Biochemist: The target is a glutamine amidotransferase type-2 domain-containing protein from Planctomycetota: MTASHLVEGDKFAAIRDYVHNELCQRNQLEKDAFLMAERVLTRGGSPCGFYFCIYGPRSVRLTAVWDLQQGTIFFYDSLGRRAACCQVSDCV

The starting antibody Fv, numbered sequentially along each chain, is: VH: QVQLVQSGAEVKKPGASVKVSCKASGYTFTDHRMNWVRQAPRQGLEWMGMILVADGESRYAQKFKDRVTMTRDTSTSTVYMELSSLRSEDTAVYYCARSTRIEGLHDSLGYWGQGTLVTVSS VL: DIVMTQTPLSLSVTPGQPASISCRSSESDFSSYDPHFPYWYLHKPGQPPQLLIYDDSDRASGVPDRFSGSGSGTDFTLKISRVEAEDVGVYYCMQDYEGLYTFGGGTKVEIK

In silico complex, binder last:
Amino acid sequence: MTASHLVEGDKFAAIRDYVHNELCQRNQLEKDAFLMAERVLTRGGSPCGFYFCIYGPRSVRLTAVWDLQQGTIFFYDSLGRRAACCQVSDCV
Amino acid sequence: QVQLVQSGAEVKKPGASVKVSCKASGYTFTDHRMNWVRQAPRQGLEWMGMILVADGESRYAQKFKDRVTMTRDTSTSTVYMELSSLRSEDTAVYYCARSTRIEGLHDSLGYWGQGTLVTVSS
Amino acid sequence: DIVMTQTPLSLSVTPGQPASISCRSSESDFSSYDPHFPYWYLHKPGQPPQLLIYDDSDRASGVPDRFSGSGSGTDFTLKISRVEAEDVGVYYCMQDYEGLYTFGGGTKVEIK
Repeated sequence: MTASHLVEGDKFAAIRDYVHNELCQRNQLEKDAFLMAERVLTRGGSPCGFYFCIYGPRSVRLTAVWDLQQGTIFFYDSLGRRAACCQVSDCV
Repeated sequence: QVQLVQSGAEVKKPGASVKVSCKASGYTFTDHRMNWVRQAPRQGLEWMGMILVADGESRYAQKFKDRVTMTRDTSTSTVYMELSSLRSEDTAVYYCARSTRIEGLHDSLGYWGQGTLVTVSS
Repeated sequence: DIVMTQTPLSLSVTPGQPASISCRSSESDFSSYDPHFPYWYLHKPGQPPQLLIYDDSDRASGVPDRFSGSGSGTDFTLKISRVEAEDVGVYYCMQDYEGLYTFGGGTKVEIK
């Protein structure tokens, strides 16, 4: 399942770019040097959000979850603890 | 050729502590996380925690949080796991295992040490 | 804490016959979803565990295509289409939840 089936493409790209910028900025990484992967999340077989992940230097793993129902993005630190969140309408 | 070589078998009494070492070679030591996994007799694998080798930060499974400490020495490329207040139930083989990135979304436990038997007996 | 429940505890399989192993993770409250990343490992006697399947269904390098994974949500299955003598060992599912790993209890596969 691709992002284009769940969210309009321009909106997805804007949020994806926002998430990429935030994960890098929060962790003092240069955005252009670190690729971000994404995956559709499902619950009970139904799509419910997106998972974003950057692998930084020194085995640092940085993630964010976009909850489509709540309209919220949750950001996690390098140890997997929730560090921040924002409403999508406030972030884009 | 990634290698993880662990310290030898240990016999301990209840209430003591044990510190197992894992010496890494064949890769850039600080580029990867190190995990510890144990297996008690006739039981399954149990993840204990991991250490971000570059900066020394650790995260532990809840079961072990109050008794385990993971450290490293970058000058010898060695990771340590110390388990305190040992009980007979802690008798197990203890493995170090290096995280290996497969793709941007995934880590696996791709390289394992040979295991260290720790026996706790009264 | 996440619990991974594997069934069956053991399998005795005639060579060339299929095998199926199931794994179920407990629910966790993580922003209304649980981003599960299921893995399957084979632990043969005298060897370290070997990764077979990652991300539900992707085979690790060098793993034969008789191994397949599937699942959704909290329910995962490993299938071996034709069991061979080299497949003997204990199979573990594992879940990666933000760097917290949880293994299932294991399924011993033997040749009958």

Structural biologist: All structures and binding effects here are predictions rather than measurements, and may be mistaken.

Biochemist: VH E57 rests against target L79. What does E57D do?

Structural biologist: Predicted binding is about the same, so the starting design remains the parent sequence. The shorter acid still reaches L79.

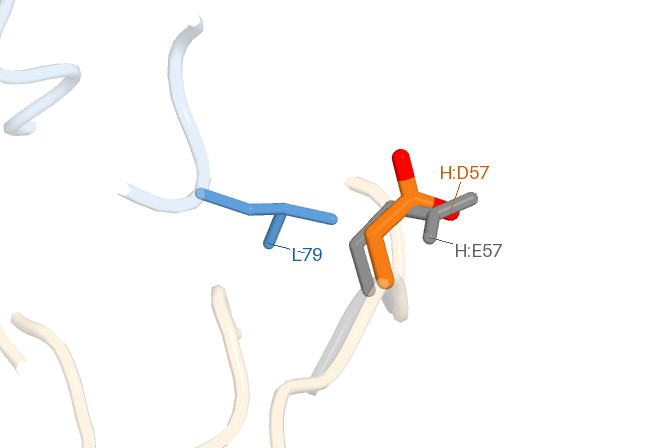
VH E57D beside target L79, with the old side chain gray, the new one orange and target residues blue. Here and below, any dashes link polar atoms that lie close in one sampled model; some don't hold up in repeat predictions, and the text doesn't count them.

Biochemist: And VH D31E+H106P? The D31 backbone hydrogen-bonds to target S59, while H106 grazes target R39 and Y55.

Structural biologist: This is a comparable predicted binder and is not kept. E31 preserves the bond, as expected for a backbone contact, and P106 only brushes target Y51 and R61.

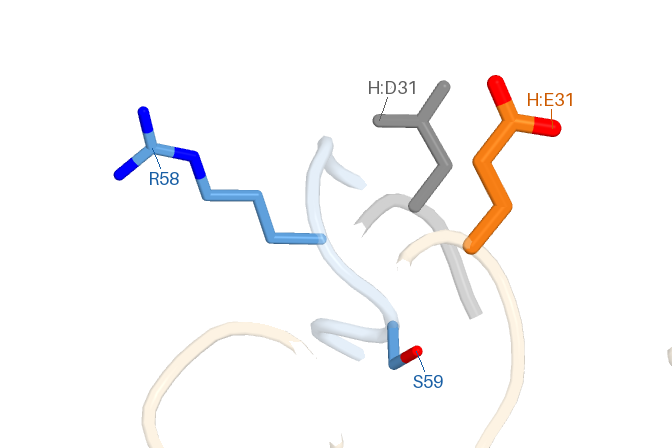
VH D31E with target R58 and S59.

Biochemist: VL D55 and D96 form salt bridges with target R39 and R61, respectively. What about D55Y+D96S?

Structural biologist: Predicted binding hardly changes, and the parent sequence stays. Both bridges disappear, but the antibody shifts and VL F30 meets target C48 and D67, which may compensate.

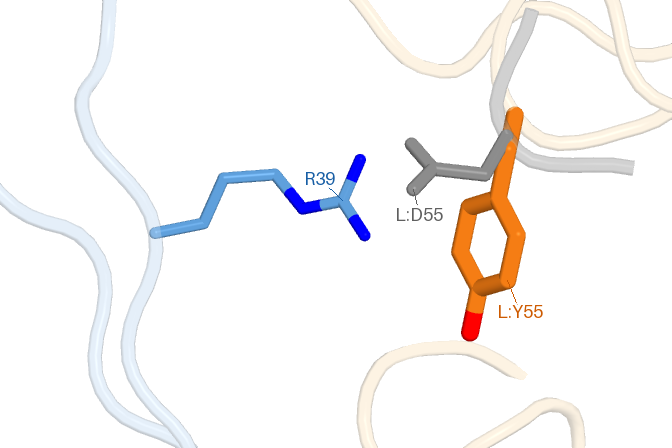
VL D55Y with target R39.

Biochemist: VL Y33, in CDR-L1, lies against target L41, V65 and D67, hydrogen-bonding to the last. How does Y33F fare?

Structural biologist: It is a better predicted binder and becomes the parent sequence. The hydrogen bond goes with the hydroxyl, but the ring keeps its neighbors and adds target C48 and W66. This largely hydrophobic patch seems to prefer a nonpolar ring.

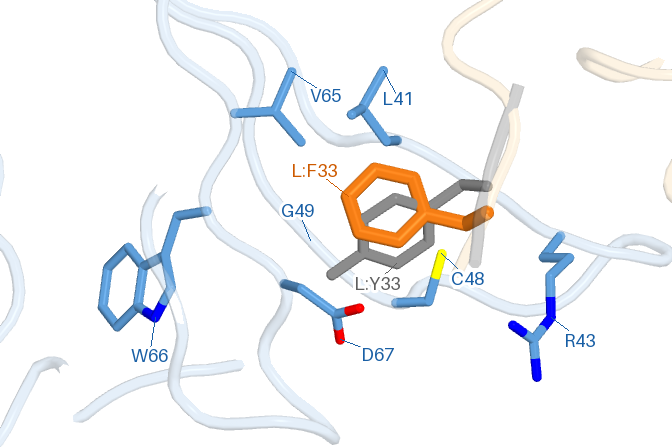
VL Y33F among target L41, C48, V65, W66 and D67.

Biochemist: VH L52, in CDR-H2, sits against target S78 and L79. What happens with L52F?

Structural biologist: That gives a far poorer predicted binder, which is dropped. No reliable binding arrangement emerges, so I can only infer that the ring is too bulky beside this target loop.

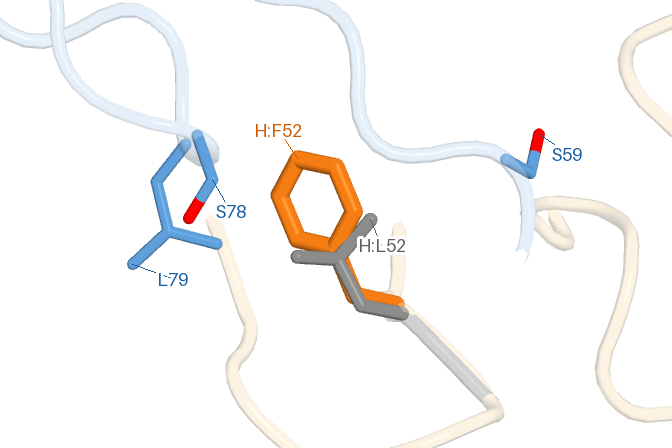
VH L52F laid onto the parent sequence's pose, with target S59, S78 and L79.

Biochemist: What about VH R33Q + VL F33Y? The arginine lies near target R61, and the phenylalanine occupies that hydrophobic patch.

Structural biologist: The pair makes a better predicted binder, and both mutations carry forward. VH Q33 hydrogen-bonds to the backbone of target R58, VH D31 gains a salt bridge to that arginine, and VL Y33 regains its bond to target D67. With the tyrosine restored, only R33Q separates this variant from the start, so it accounts for the gain over that design, probably in part by relieving repulsion between positive charges.

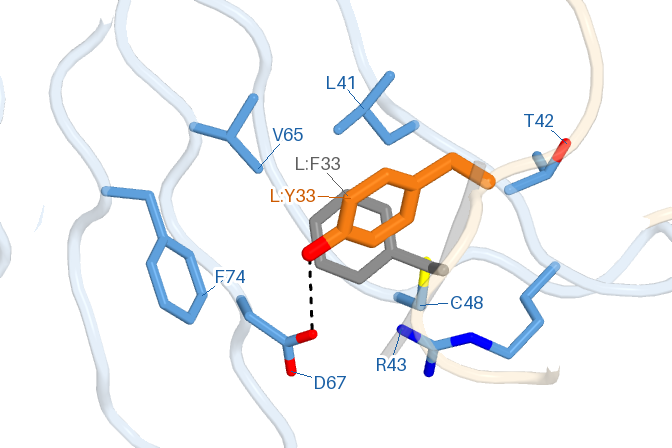
VL F33Y among target L41, R43, C48, V65 and D67.

Biochemist: Next is VH L105I + VL D96N. The leucine, in CDR-H3, contacts target A37, R39, Y51, C53 and Y55, and the aspartate pairs with target R61.

Structural biologist: This variant is a much poorer predicted binder and is set aside. The antibody shifts, I105 retains only R39 and Y51, and the salt bridge vanishes. Isoleucine branches closer to the backbone and may fit these strands badly. The earlier tolerance of a variant containing D96S points toward L105I, but neither mutation is isolated.

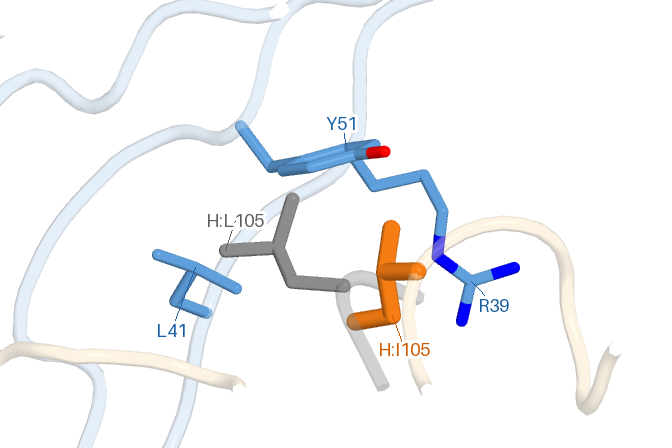
VH L105I with target R39, L41 and Y51, the old binder laid onto the new pose.

Biochemist: VH S58 makes only glancing contact with target L79. And S58I?

Structural biologist: It is a poorer predicted binder, so serine stays. Isoleucine gains no real packing on L79. Elsewhere, the VH D31 bridge to target R58 is lost while CDR-H3 gains backbone bonds to target Y55, so the contacts offer no clear explanation.

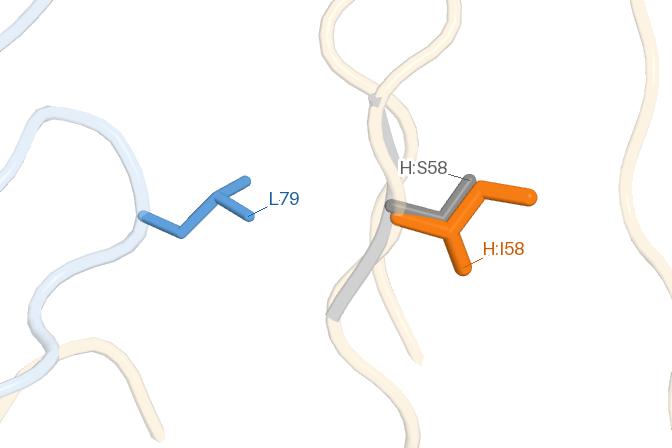
VH S58I beside target L79.

Biochemist: How about VH Q33G + VL H36Q? Q33 bonds to the backbone of target R58, while H36 touches target L41 and hydrogen-bonds with R39 and T42.

Structural biologist: The result is a far poorer predicted binder, and the parent sequence stands. G33 merely skims target S59, and Q36 makes no lasting contact. Losing hydrogen bonds on both chains is a plausible cause, though I cannot apportion the effect.

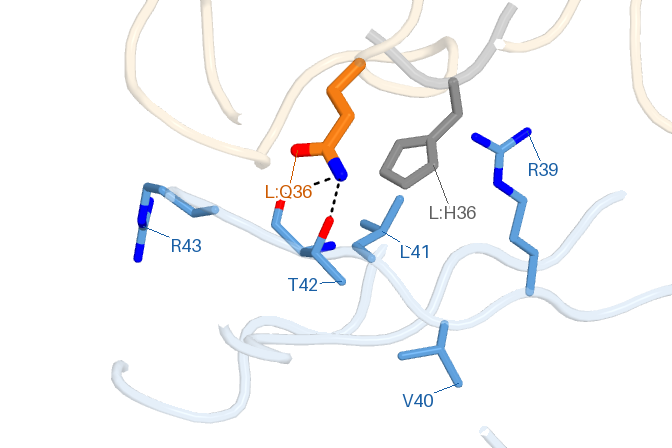
VL H36Q with target R39, L41 and T42.

Biochemist: VH R101 leans on target Y55. What does R101I give?

Structural biologist: A better predicted binder, which becomes the parent sequence. I101 contacts both Y55 and target S59, and VH Q33 gains a bond to the S59 backbone. A compact hydrophobic side chain probably suits the tyrosine ring, and it removes positive charge facing an arginine-rich surface.

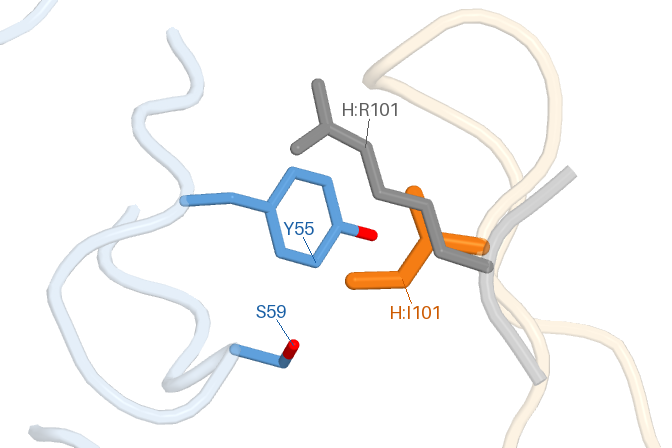
VH R101I with target Y55 and S59.

Biochemist: VH R59 lies along target L79, G80 and R81, hydrogen-bonding to the backbone of the first two. What about R59M?

Structural biologist: Methionine makes a much poorer predicted binder and is not adopted. The antibody cannot be placed with confidence. A likely reason is that methionine cannot donate hydrogen bonds to the loop's carbonyls as arginine does.

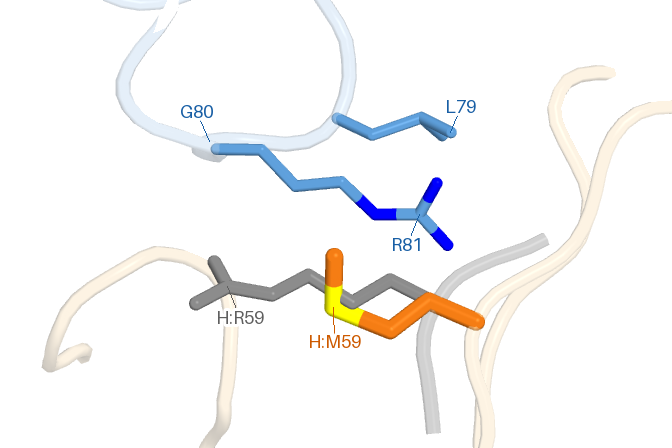
VH R59M with target L79, G80 and R81.

Biochemist: VH D107 lightly contacts target Y55 and R61. How does D107G come out?

Structural biologist: As a far poorer predicted binder, so aspartate remains. There is no dependable bound structure, and those light contacts do not explain so large an effect. Glycine might loosen CDR-H3, or the negative charge near R61 might matter.

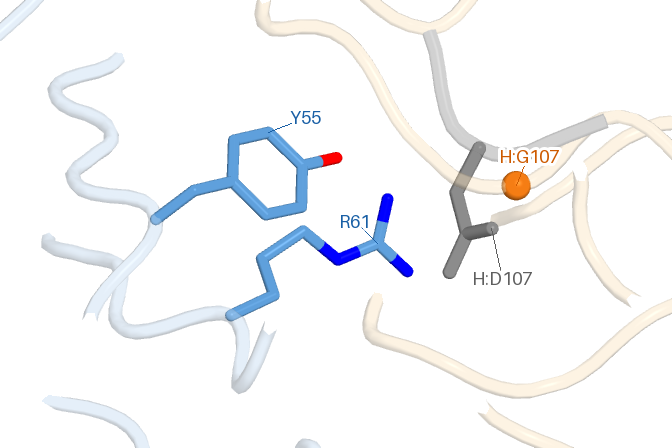
VH D107G laid onto the parent sequence's pose, with target Y55 and R61.

Biochemist: And VH E103D + VL Y33F? E103 has no stable target contact, and Y33 now rests on target L41 and V65.

Structural biologist: Together they yield a better predicted binder, and both join the parent sequence. F33 adds target C48 and D67. D103 just reaches target Y55, which gains hydrogen bonds with the backbones of VH H106 and D107 while losing one with VH L105. Y33F helped alone earlier and may again, but the two contributions are not separated here.

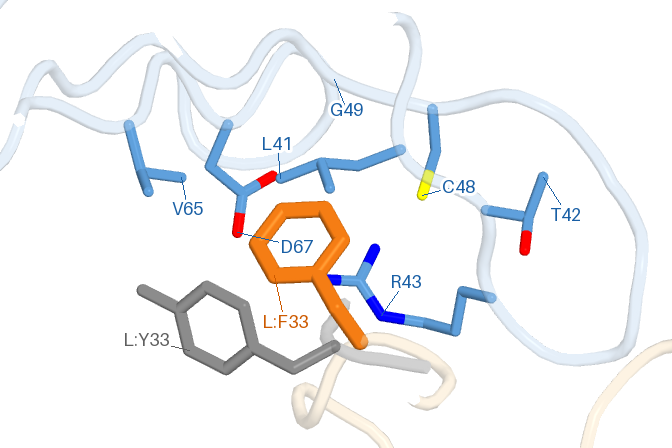
VL Y33F among target L41, C48, V65 and D67.

Biochemist: VH R59 still bonds to the backbone of target L79 and G80. What happens with R59Y?

Structural biologist: This is a far poorer predicted binder, so arginine is retained. Tyrosine touches L79 without making those bonds, and VL E98 loses its hydrogen bond to target Y76 and salt bridge to R82. As with methionine, bulk apparently cannot replace arginine's hydrogen bonding.

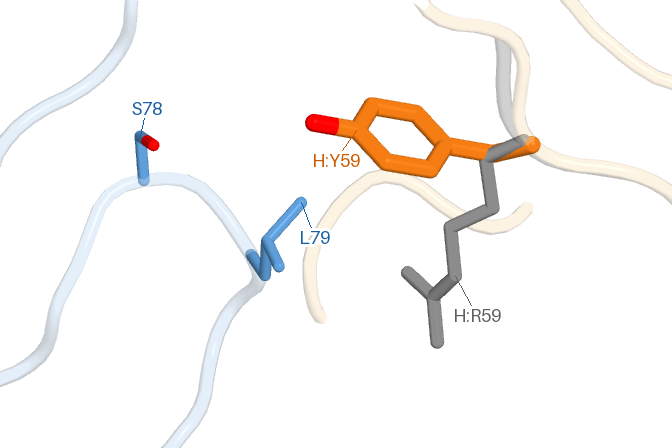
VH R59Y with target S78 and L79, the old binder laid onto the new pose.

Biochemist: What of VH A54T+G104D? A54 sits against target R58, and G104 skims target A37, C53 and Y55.

Structural biologist: It is a similar predicted binder, leaving the parent sequence unchanged. T54 keeps the R58 contact and D104 settles against A37, perhaps offset by contacts that VL H36 and F37 lose around target R39 and L41.

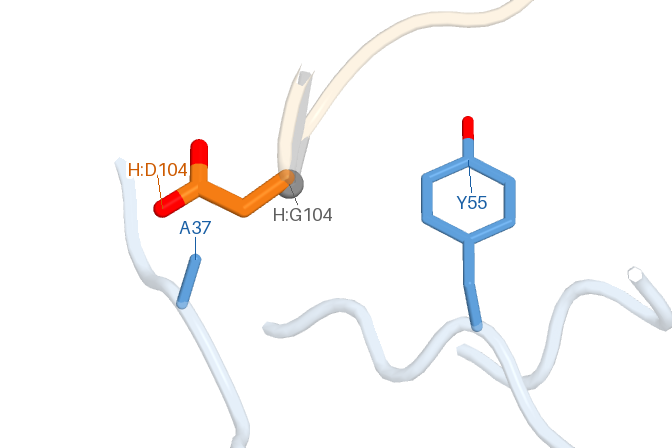
VH G104D with target A37 and Y55.

Biochemist: Which design is best overall?

Structural biologist: The one carrying VH R33Q+R101I+E103D and VL Y33F. It is a far better predicted binder than the start, with a confidently modelled interface: VH: QVQLVQSGAEVKKPGASVKVSCKASGYTFTDHQMNWVRQAPRQGLEWMGMILVADGESRYAQKFKDRVTMTRDTSTSTVYMELSSLRSEDTAVYYCARSTIIDGLHDSLGYWGQGTLVTVSS VL: DIVMTQTPLSLSVTPGQPASISCRSSESDFSSFDPHFPYWYLHKPGQPPQLLIYDDSDRASGVPDRFSGSGSGTDFTLKISRVEAEDVGVYYCMQDYEGLYTFGGGTKVEIK

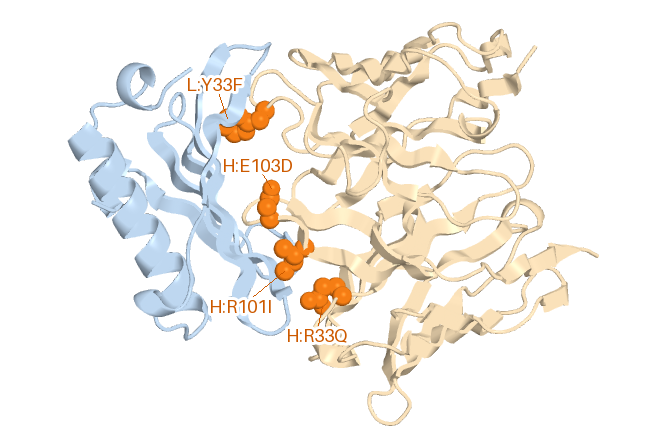
The final complex, with the target pale blue, the binder pale orange and side chains that differ from the start as orange spheres.

Biochemist: So what does this target want from a binder?

Structural biologist: The predictions favor nonpolar side chains on its strands: phenylalanine at VL 33 against target L41, C48 and V65, isoleucine at VH 101 on target Y55, and probably leucine at VH 105 across target A37 to R39 and Y51. At the target loop around L79, they favor leucine at VH 52 for packing and arginine at VH 59 for bonds to the backbone.

Near target R58 and R61, they prefer neutral glutamine over arginine at VH 33, and aspartate at VH 107, which bridges to R61 in the final model. They argue against phenylalanine at VH 52, isoleucine at VH 58, methionine or tyrosine at VH 59 and glycine at VH 107, as well as the pairs VH L105I + VL D96N and VH Q33G + VL H36Q.